User: The target is a bacterial VOC family protein, and the binder is an antibody Fv. How does the starting design sit on it?

Target sequence: MTSSLRHLSAISLFVEDVAVAKRFYQNVFGAETIFEDEVSAALRFDNFILNLLHVGSAGEIIEPDQPGARNAGSRFQLSVWIDDVDAVCARLAEHGVTLLAGPKDRPWGKRTANFVDPAGHSWEVAQVIATAQN

Starting design: VH: EVQLLESGGGLVQPGGSLRLSCAASGFTISNKIMSWVRQAPGKGLEWVSAISDDFPEPYYADSVKGRFTISRDNSKNTLYLQMNSLRAEDTAVYYCARHVFVGGRHDVLWGRGTLVTVSS VL: QSVLTQPPSVSAAPGQKVTISCSGSSSKKPLRSVSWYQQLPGTAPKLLIYDSKKRPSGIPDRFSGSKSGTSATLGITGLQTGDEADYYCGTFRFLELAEVFGGGTKLTVL

The two are predicted to dock like this:
């Protein structure tokens, strides 16, 4: 209905291998593929479309800017807030995901863990912990 | 059999209105990308409008924005194009199309087309 | 809307090979995945090639597609008089929910 700058419709991640990235999000996040072609795959999240775009095609949507190099380090992190971070981390391990850190209680009242996707994009899973609510 | 059948074309004066229908058989339209593509006499293909459940709003070409409305009725398995404020340059054969881009298969099914003539 | 450029016409004799090119509007950006459509006289278009090089079921292997950087090519070998048609390339932009078509190429079989 109403367009809003506070409502995201899609997140584009630039990847070197679309098929590998697609399988990661299908298997690890359970996301359904809703479109794919030679250079891209789109997956359904509950509140946005995740667009996996081959880095060679990124220029069509970010020109005159350039995509960052794979080894440029993280400039953003995607977060999901969940009820049981330890259970989610066990499921991540079952899918072969190696955590970079956590699960660990943070001084800001959350228990968090973080990892990267196959292309190096940062993710956090986070749970609100008892110092605030329980 | 899998097919798309357009209807509702005809002769109309500039400023007039028409509603095109596209009846689908052999599949359901509710989980597909559905589109209208037009072809003016002797000219190429132009993507006019498209609709999908995964998008909050339909697509419209700039040439038709504000004048055309795409919609569908899942109970009738039918796609519509409401065309208002018609102009001579809207004269074309209008094709309905279904697009599937998942599961390792890309497929585009076209209807037979319906002619819209906008003339004084 | 982006422009895809095709030659307006090509011709060849029966039994020969022809190629039809499709070029994007920018020589600096790779062309996205390309579809090819055949439109026989008086009929609707039909999908010949998707994903730049793949054939749908029922399309003979004398139709082929390739892509290299900023251009794509449809190849037709063993030309038959029934191949005389208009041929369109197209690229689909999922996030825009739109396809951009080339201007079309008329193939004459002489």
């Amino acid at each position: 209905m109403t367009s809003s700058l506070r409502h995201l419709s899609a997140i584009s991640l630039f990847v070197e291998d679309v098929a590998v990235a697609k399988r990661f999000y299908q298997n690890v996040f359970g996301a359904e593929t809703i479109f794919e072609d030679e250079v891209s795959a789109a997956l359904r999240f509950d509140n946005f479309i995740l667009n996996l775009l081959h880095v060679g095609s990124a220029g069509e949507i970010i020109e005159p800017d350039q995509p960052g190099a794979r080894n440029a380090g993280s400039r953003f992190q995607l977060s999901v807030w969940i009820d049981d971070v330890d259970a989610v981390c066990a499921r991540l391990a079952e899918h072969g995901v190696t955590l970079l850190a956590g699960p660990k209680d943070r001084p800001w009242g959350k228990r968090t863990a973080n990892f990267v996707d196959p292309a190096g994009h940062s993710w956090e899973v986070a749970q609100v912990i008892a110092t605030a609510q329980n | 059999e899998v097919q798309l059948l357009e209807s509702g074309g005809g002769l109309v004066q500039p400023g007039g209105s028409l509603r095109l229908s596209c009846a689908a058989s052999g599949f359901t339209i509710s989980n597909k990308i559905m589109s209208w593509v037009r072809q003016a006499p002797g000219k190429g293909l132009e993507w006019v409008s498209a609709i999908s459940d995964d998008f909050p709003e339909p697509y419209y070409a700039d040439s038709v924005k504000g004048r055309f409305t795409i919609s569908r009725d899942n109970s009738k398995n039918t796609l519509y194009l409401q065309m208002n404020s018609l102009r001579a340059e809207d004269t074309a054969v209008y094709y309905c199309a279904r697009h599937v881009f998942v599961g390792g298969r890309h497929d585009v099914l076209w209807g037979r087309g319906t002619l819209v003539t906008v003339s004084s | 809307q982006s422009v895809l450029t095709q030659p307006p016409s090509v011709s060849a004799a029966p039994g020969q090979k022809v190629t039809i090119s499709c070029s994007g509007s920018s020589s600096k950006k790779p062309l996205r995945s390309v579809s090819w459509y055949q439109q026989l006289p008086g009929t609707a278009p039909k999908l010949l090639i998707y994903d730049s090089k793949k054939r749908p079921s029922g399309i003979p292997d004398r139709f082929s597609g390739s892509k290299s950087g900023t251009s794509a090519t449809l190849g037709i070998t063993g030309l038959q008089t029934g191949d005389e048609a208009d041929y369109y390339c197209g690229t689909f932009r999922f996030l825009e929910l739109a396809e951009v078509f080339g201007g079309g190429t008329k193939l004459t079989v002489l």

Model: Nothing here is measured in a lab: the structures and the effect of every change are computed predictions. Numbering runs sequentially along each chain, without an antibody scheme.

The Fv gathers around a target strand running from I34 to D37. Heavy F101, light F92 and light F94 meet target F35, while heavy CDR-H3 hydrogen-bonds to target E36. Salt bridges surround this centre: heavy D54 with target R44, light K67 with target E38, light R32 and R93 with target E60, and light K29 with target E63. Each step is compared with the incumbent, the best design so far.

User: What does heavy F101->L do?

Model: Predicted affinity decreases, so the starting design remains the incumbent. Leucine keeps this CDR-H3 position's contact with target F35 and its backbone hydrogen bond to target E36. Nearby, however, heavy G104 loses its bond to target E36, suggesting that the branched side chain unsettles the loop.

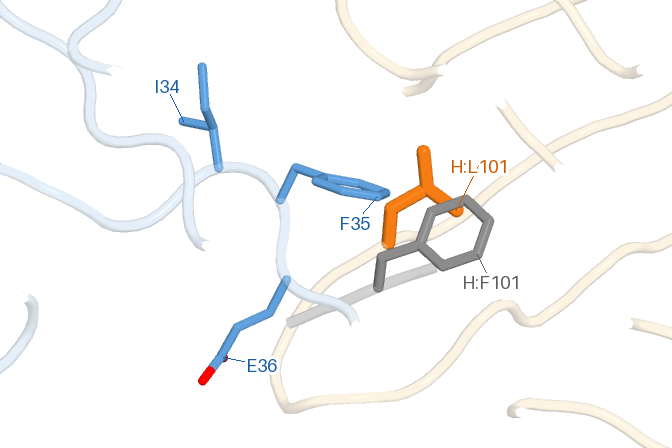
Heavy F101->L beside target I34, F35 and E36, with the old side chain gray, the new one orange and target residues blue. Only one of the repeated predictions is pictured each time, with dashes for its possible hydrogen bonds; the description keeps to bonds found in a majority of the models.

User: And light D51->N?

Model: Predicted affinity is essentially unchanged, and the incumbent stays. The CDR-L2 aspartate only grazes target D37 and E38, whereas asparagine rests against both, as a neutral group more easily can beside acids. Light R32 meanwhile loses target V39, which may offset any benefit.

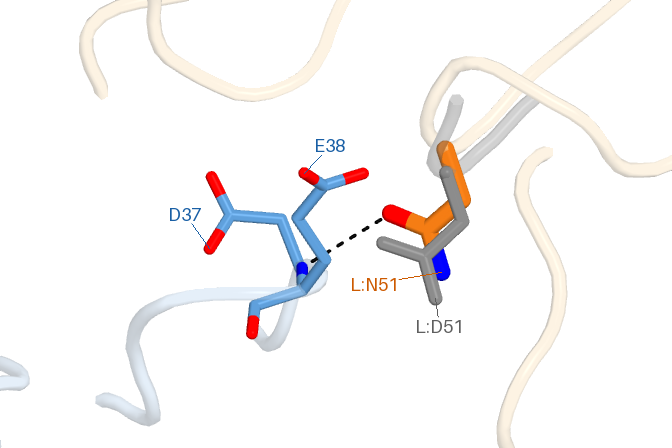
Light D51->N with target D37 and E38.

User: What about heavy E57->I + light S52->G?

Model: The pair leaves predicted affinity about level and is not kept. In CDR-H2, isoleucine turns a glancing approach to target M1 into a nonpolar contact. In CDR-L2, glycine lacks the hydroxyl that bonded to target E38. Light S33 trades target E38 for a hydrogen bond to target D37, and light K29 eases off target E60. Gains and losses may cancel.

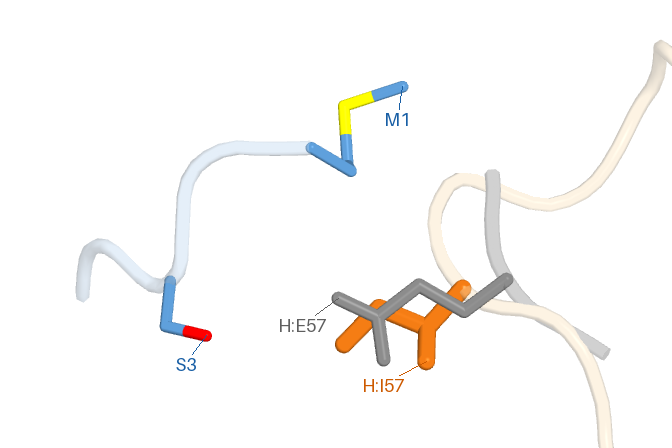
Heavy E57->I with target M1 and S3.

User: How does light F92->R + light R93->F fare?

Model: Predicted affinity decreases sharply, and the model cannot place the Fv reliably. The incumbent holds. Originally these CDR-L3 neighbours offer a ring to target F35 and a positive charge to target E60. Swapping them plausibly mismatches both, though their separate costs are unknown.

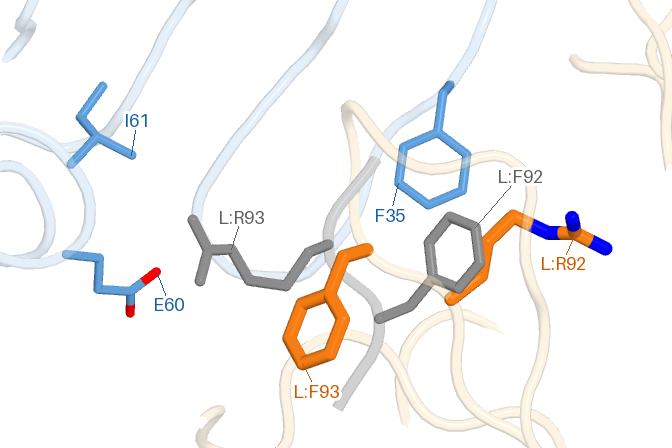
Light F92->R + light R93->F with target F35, E60 and I61.

User: Take light F92->W + light F94->V.

Model: There is a large decrease in predicted affinity, with no dependable binding arrangement, so neither change is kept. Both phenylalanines touch target F35, and light F94 also reaches target I34, A42 and I49. Tryptophan may crowd one site while valine underfills the other, even though both are hydrophobic.

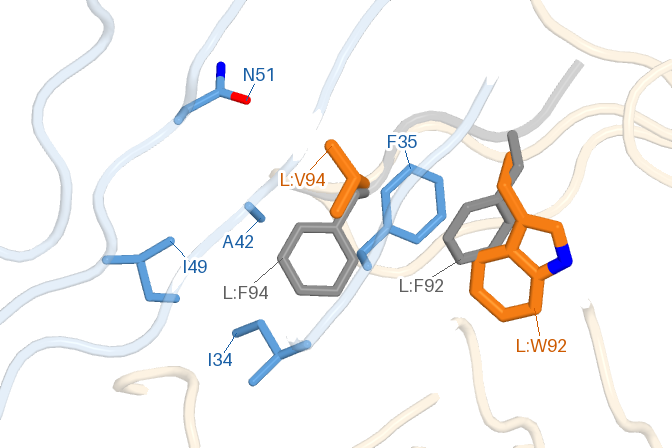
Light F92->W + light F94->V with target I34, F35, A42, I49 and N51.

User: What happens with light K29->R + light R32->A?

Model: Predicted affinity hardly moves, leaving the incumbent in place. In CDR-L1, alanine gives up light R32's salt bridge to target E60 and most of its contact with target V39. The new light R29 bridges to target E60, where the lysine bridged to target E63. One arginine may be covering for the other.

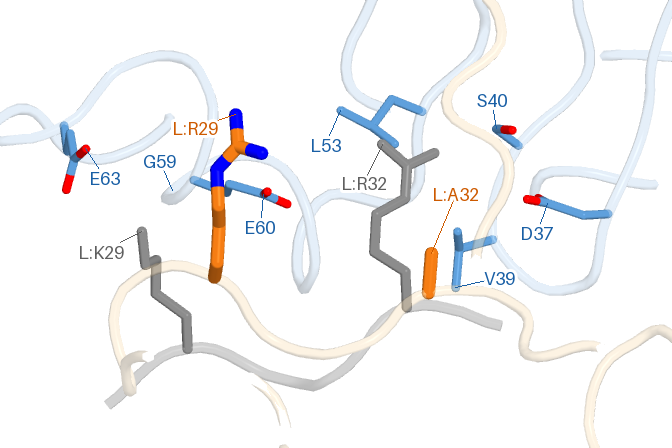
Light K29->R + light R32->A with target D37, V39, S40, L53, G59, E60 and E63.

User: And light R32->N + light S33->Y?

Model: Predicted affinity decreases steeply, and the pair is dropped. The modelled complex is too uncertain to read new contacts from. Asparagine removes a charge facing target E60, while tyrosine puts a large ring where serine fits against target D37 and E38 and bonds to the latter's backbone. Crowding is a plausible cause, but it is not isolated.

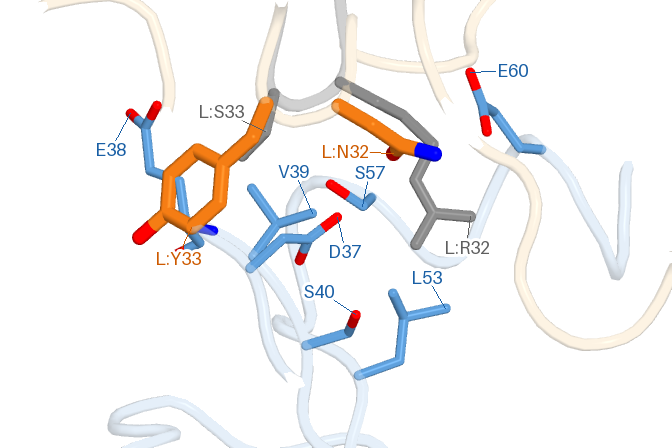
Light R32->N + light S33->Y, laid onto the earlier design's pose, with target D37, E38, V39, S40, L53, S57 and E60.

User: What comes of light P30->T + light F92->D?

Model: A large decrease in predicted affinity follows, without a trustworthy pose, so the incumbent stands. Light P30 only skims target G56 and E60, though proline may stiffen CDR-L1. Aspartate replaces the ring against target F35 with a negative charge on an already acidic surface. Either change could contribute.

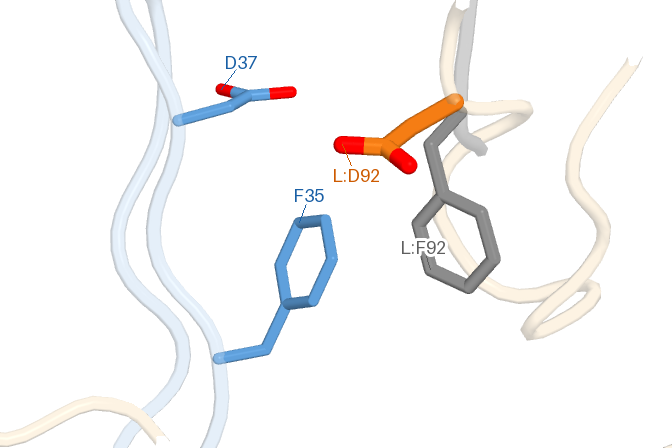
Light F92->D with target F35 and D37.

User: How about light S52->K?

Model: Predicted affinity decreases, and serine stays. Lysine replaces the hydrogen bond to target E38 with a salt bridge, but light S33 loses its hold on that residue. A similar loss is tolerated with heavy E57->I + light S52->G, so the contacts explain this only partly. Target E38 already pairs with light K67 and may gain little from another long, charged partner.

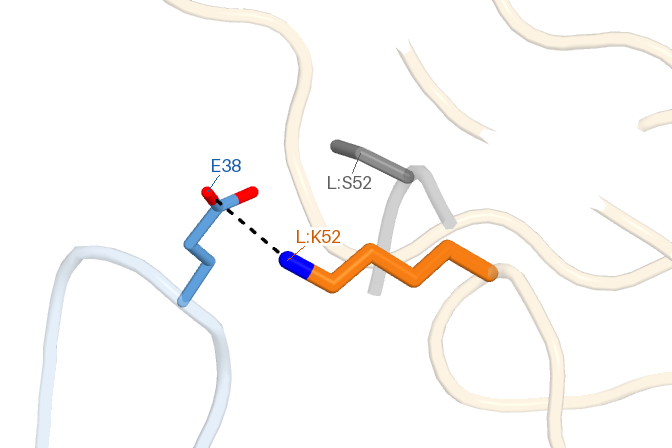
Light S52->K with target E38.

User: What does heavy E57->H + heavy F101->I give?

Model: Predicted affinity decreases substantially, and neither change goes forward. Histidine finds no lasting partner where glutamate brushed target M1 and S3. Isoleucine still touches target F35 and E36, but the backbone hydrogen bond to the latter disappears. Heavy V102 also loses target I34, and light K29 loosens from target E60. Branching close to the backbone may distort CDR-H3, although histidine's share is unknown.

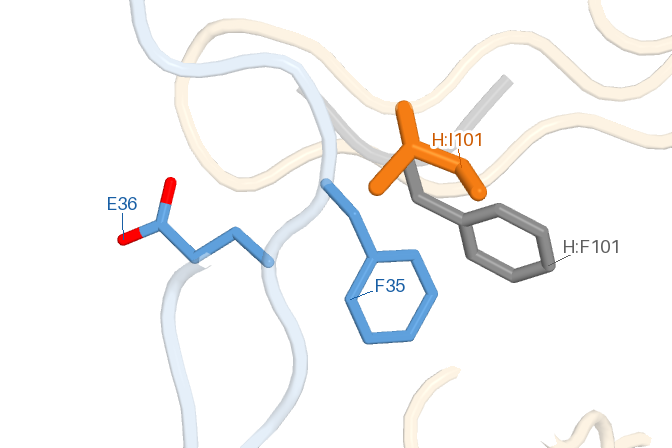
Heavy F101->I with target F35 and E36.

User: And light F94->L?

Model: Predicted affinity decreases with this change, so the incumbent keeps phenylalanine. Its ring spans target I34, F35, A42 and I49, whereas leucine holds only target F35. Light K29 also slips from target E60. This nonpolar patch appears to need a broad side chain to cover it.

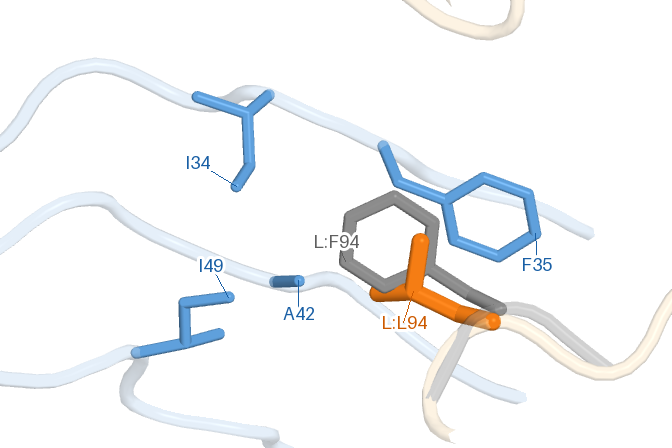
Light F94->L with target I34, F35, A42 and I49.

User: Where does light D51->G + light F92->Q land?

Model: Predicted affinity decreases heavily, no convincing complex emerges, and the pair is set aside. Glycine removes a side chain at the fringe of target D37 and E38 and may loosen CDR-L2. Glutamine puts a polar amide in place of the ring against target F35. Light F92 is the likelier culprit, since every pair altering it so far loses the pose.

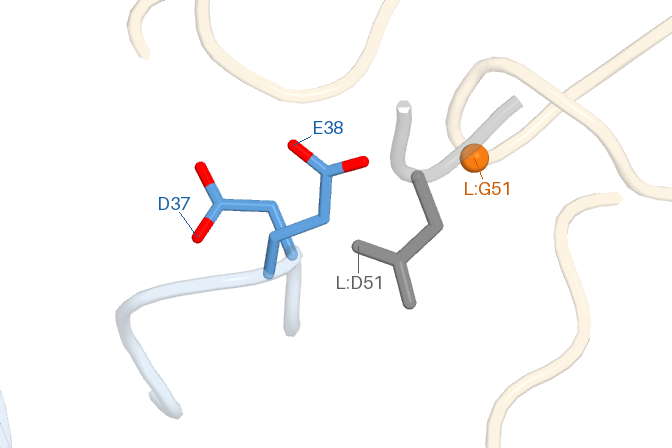
Light D51->G with target D37 and E38.

User: What about light R32->N + light L95->R?

Model: The result is a decrease in predicted affinity, with no new incumbent. Asparagine touches target D37 and V39 but cannot salt-bridge to target E60. In CDR-L3, arginine meets target I61 where leucine met target N51. The Fv seems to shift: heavy N31 gains target R44 and heavy F101 gains target I34, but heavy F101's backbone bond to target E36 breaks. Heavy V102 and light S33 also shed contacts.

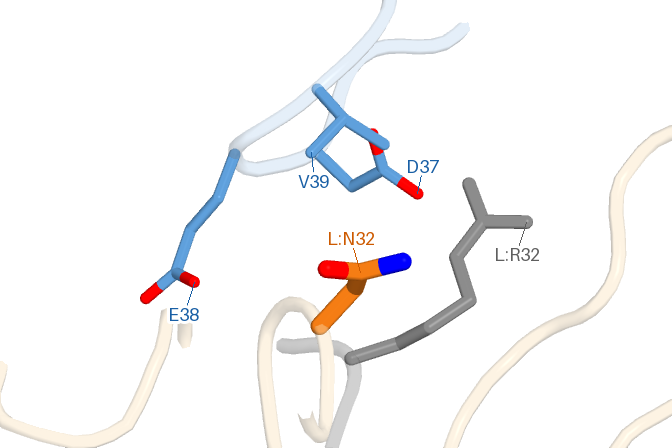
Light R32->N with target D37, E38 and V39, the old binder laid onto the new pose.

User: And light S33->K + light S52->D?

Model: Predicted affinity decreases greatly, and the Fv's placement becomes unreliable. The incumbent is unaffected. Both serines hydrogen-bond to target E38, light S33 through that residue's backbone. Lysine may be too long for the space beside target D37, and aspartate may repel target E38, but the pair cannot separate these explanations.

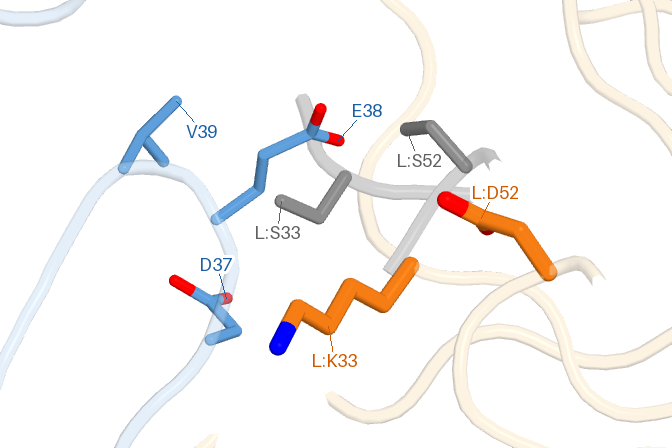
Light S33->K + light S52->D with target D37, E38 and V39.

User: How does heavy V102->G + light E96->Q do?

Model: Predicted affinity decreases, so both are left behind. Valine lies against target T33 and I34, while glycine scarcely reaches target T33. Heavy F101 and G104 lose their backbone bonds to target E36, and light K29 loosens from target E60. Light position 96 has no regular target partner in either form, so a more flexible CDR-H3 is the likelier explanation.

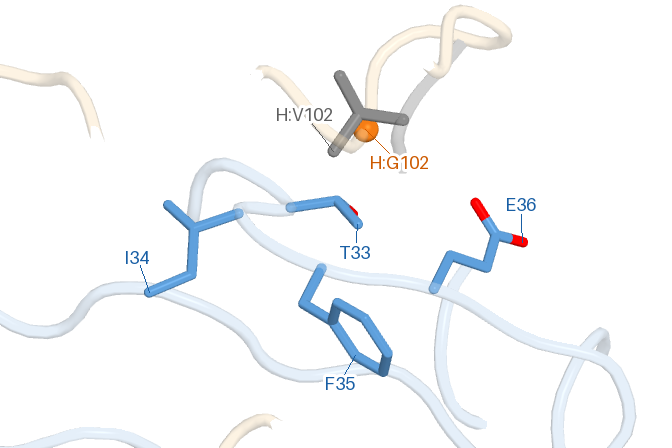
Heavy V102->G with target T33, I34, F35 and E36.

User: What does heavy F101->S + light K28->N do?

Model: Predicted affinity increases, and this becomes the incumbent. Serine keeps the contact with target F35 and the backbone bond to target E36, then adds a hydrogen bond to that residue's backbone. Light L95 gains target A10, although light K29 loosens from target E60 and light S33 loses its bond to target E38.

Light position 28, in CDR-L1, stays clear of the target. Serine is therefore the probable contributor, though it is never tried alone. Its small hydroxyl-bearing side chain can bond to the strand in a way that leucine and isoleucine cannot.

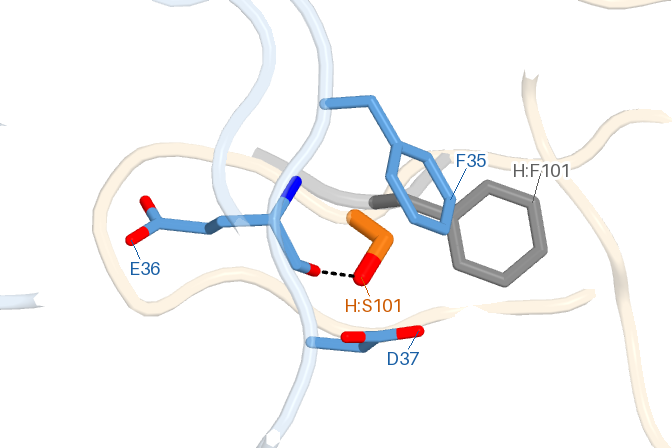
Heavy F101->S with target F35, E36 and D37.

User: And heavy F55->I?

Model: Again predicted affinity increases, and the change joins the incumbent. In CDR-H2, phenylalanine leans on target I49, which isoleucine hardly reaches. Light L95 takes up target I49 as light F94 releases it, and heavy I33 gains target F35. The smaller residue may let its neighbours settle more closely around the hydrophobic patch.

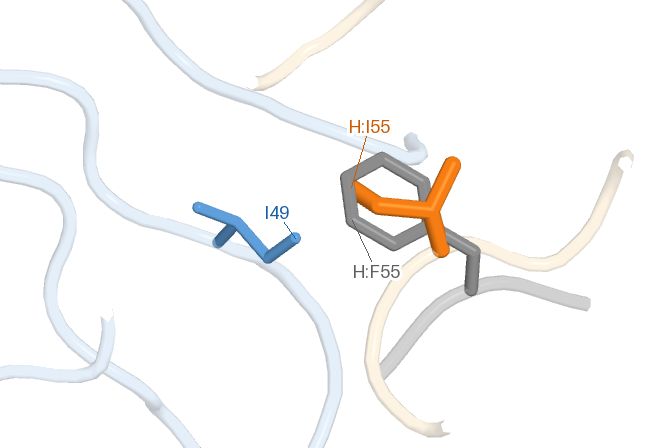
Heavy F55->I with target I49.

User: Which design is best overall, and what does this target want?

Model: The best carries heavy F55->I + heavy F101->S + light K28->N. Its modelled interface is confident, and its predicted affinity is far above the starting design's.

Final design: VH: EVQLLESGGGLVQPGGSLRLSCAASGFTISNKIMSWVRQAPGKGLEWVSAISDDIPEPYYADSVKGRFTISRDNSKNTLYLQMNSLRAEDTAVYYCARHVSVGGRHDVLWGRGTLVTVSS VL: QSVLTQPPSVSAAPGQKVTISCSGSSSNKPLRSVSWYQQLPGTAPKLLIYDSKKRPSGIPDRFSGSKSGTSATLGITGLQTGDEADYYCGTFRFLELAEVFGGGTKLTVL

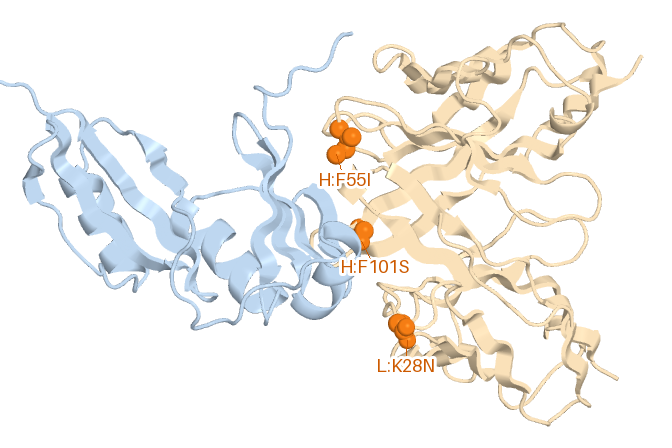
The final complex, with the target pale blue, the binder pale orange and side chains differing from the start as orange spheres.

The predictions favor nonpolar cover around target I34, F35, A42 and I49. That means phenylalanine at light 94 and probably light 92, supported by light L95, heavy I33 and heavy V102. At heavy 55, isoleucine is preferred to the larger ring.

They also favor CDR-H3 hydrogen bonds to target E36, supplied in the final design by heavy S101 and G103. Around the edge, the design retains heavy D54 against target R44, and light K29, K67 and R93 against target E63, E38 and E60, respectively. Small residues at light 33 and 52 appear to suit target D37 and E38.

The changes to avoid, on these predictions, are leucine at heavy 101 or light 94 and lysine at light 52. Evidence from paired changes also cautions against replacing light F92, enlarging light S33, or putting isoleucine at heavy 101 or glycine at heavy 102. Even on this acidic surface, close fit and backbone hydrogen bonding appear to matter more than added positive charge.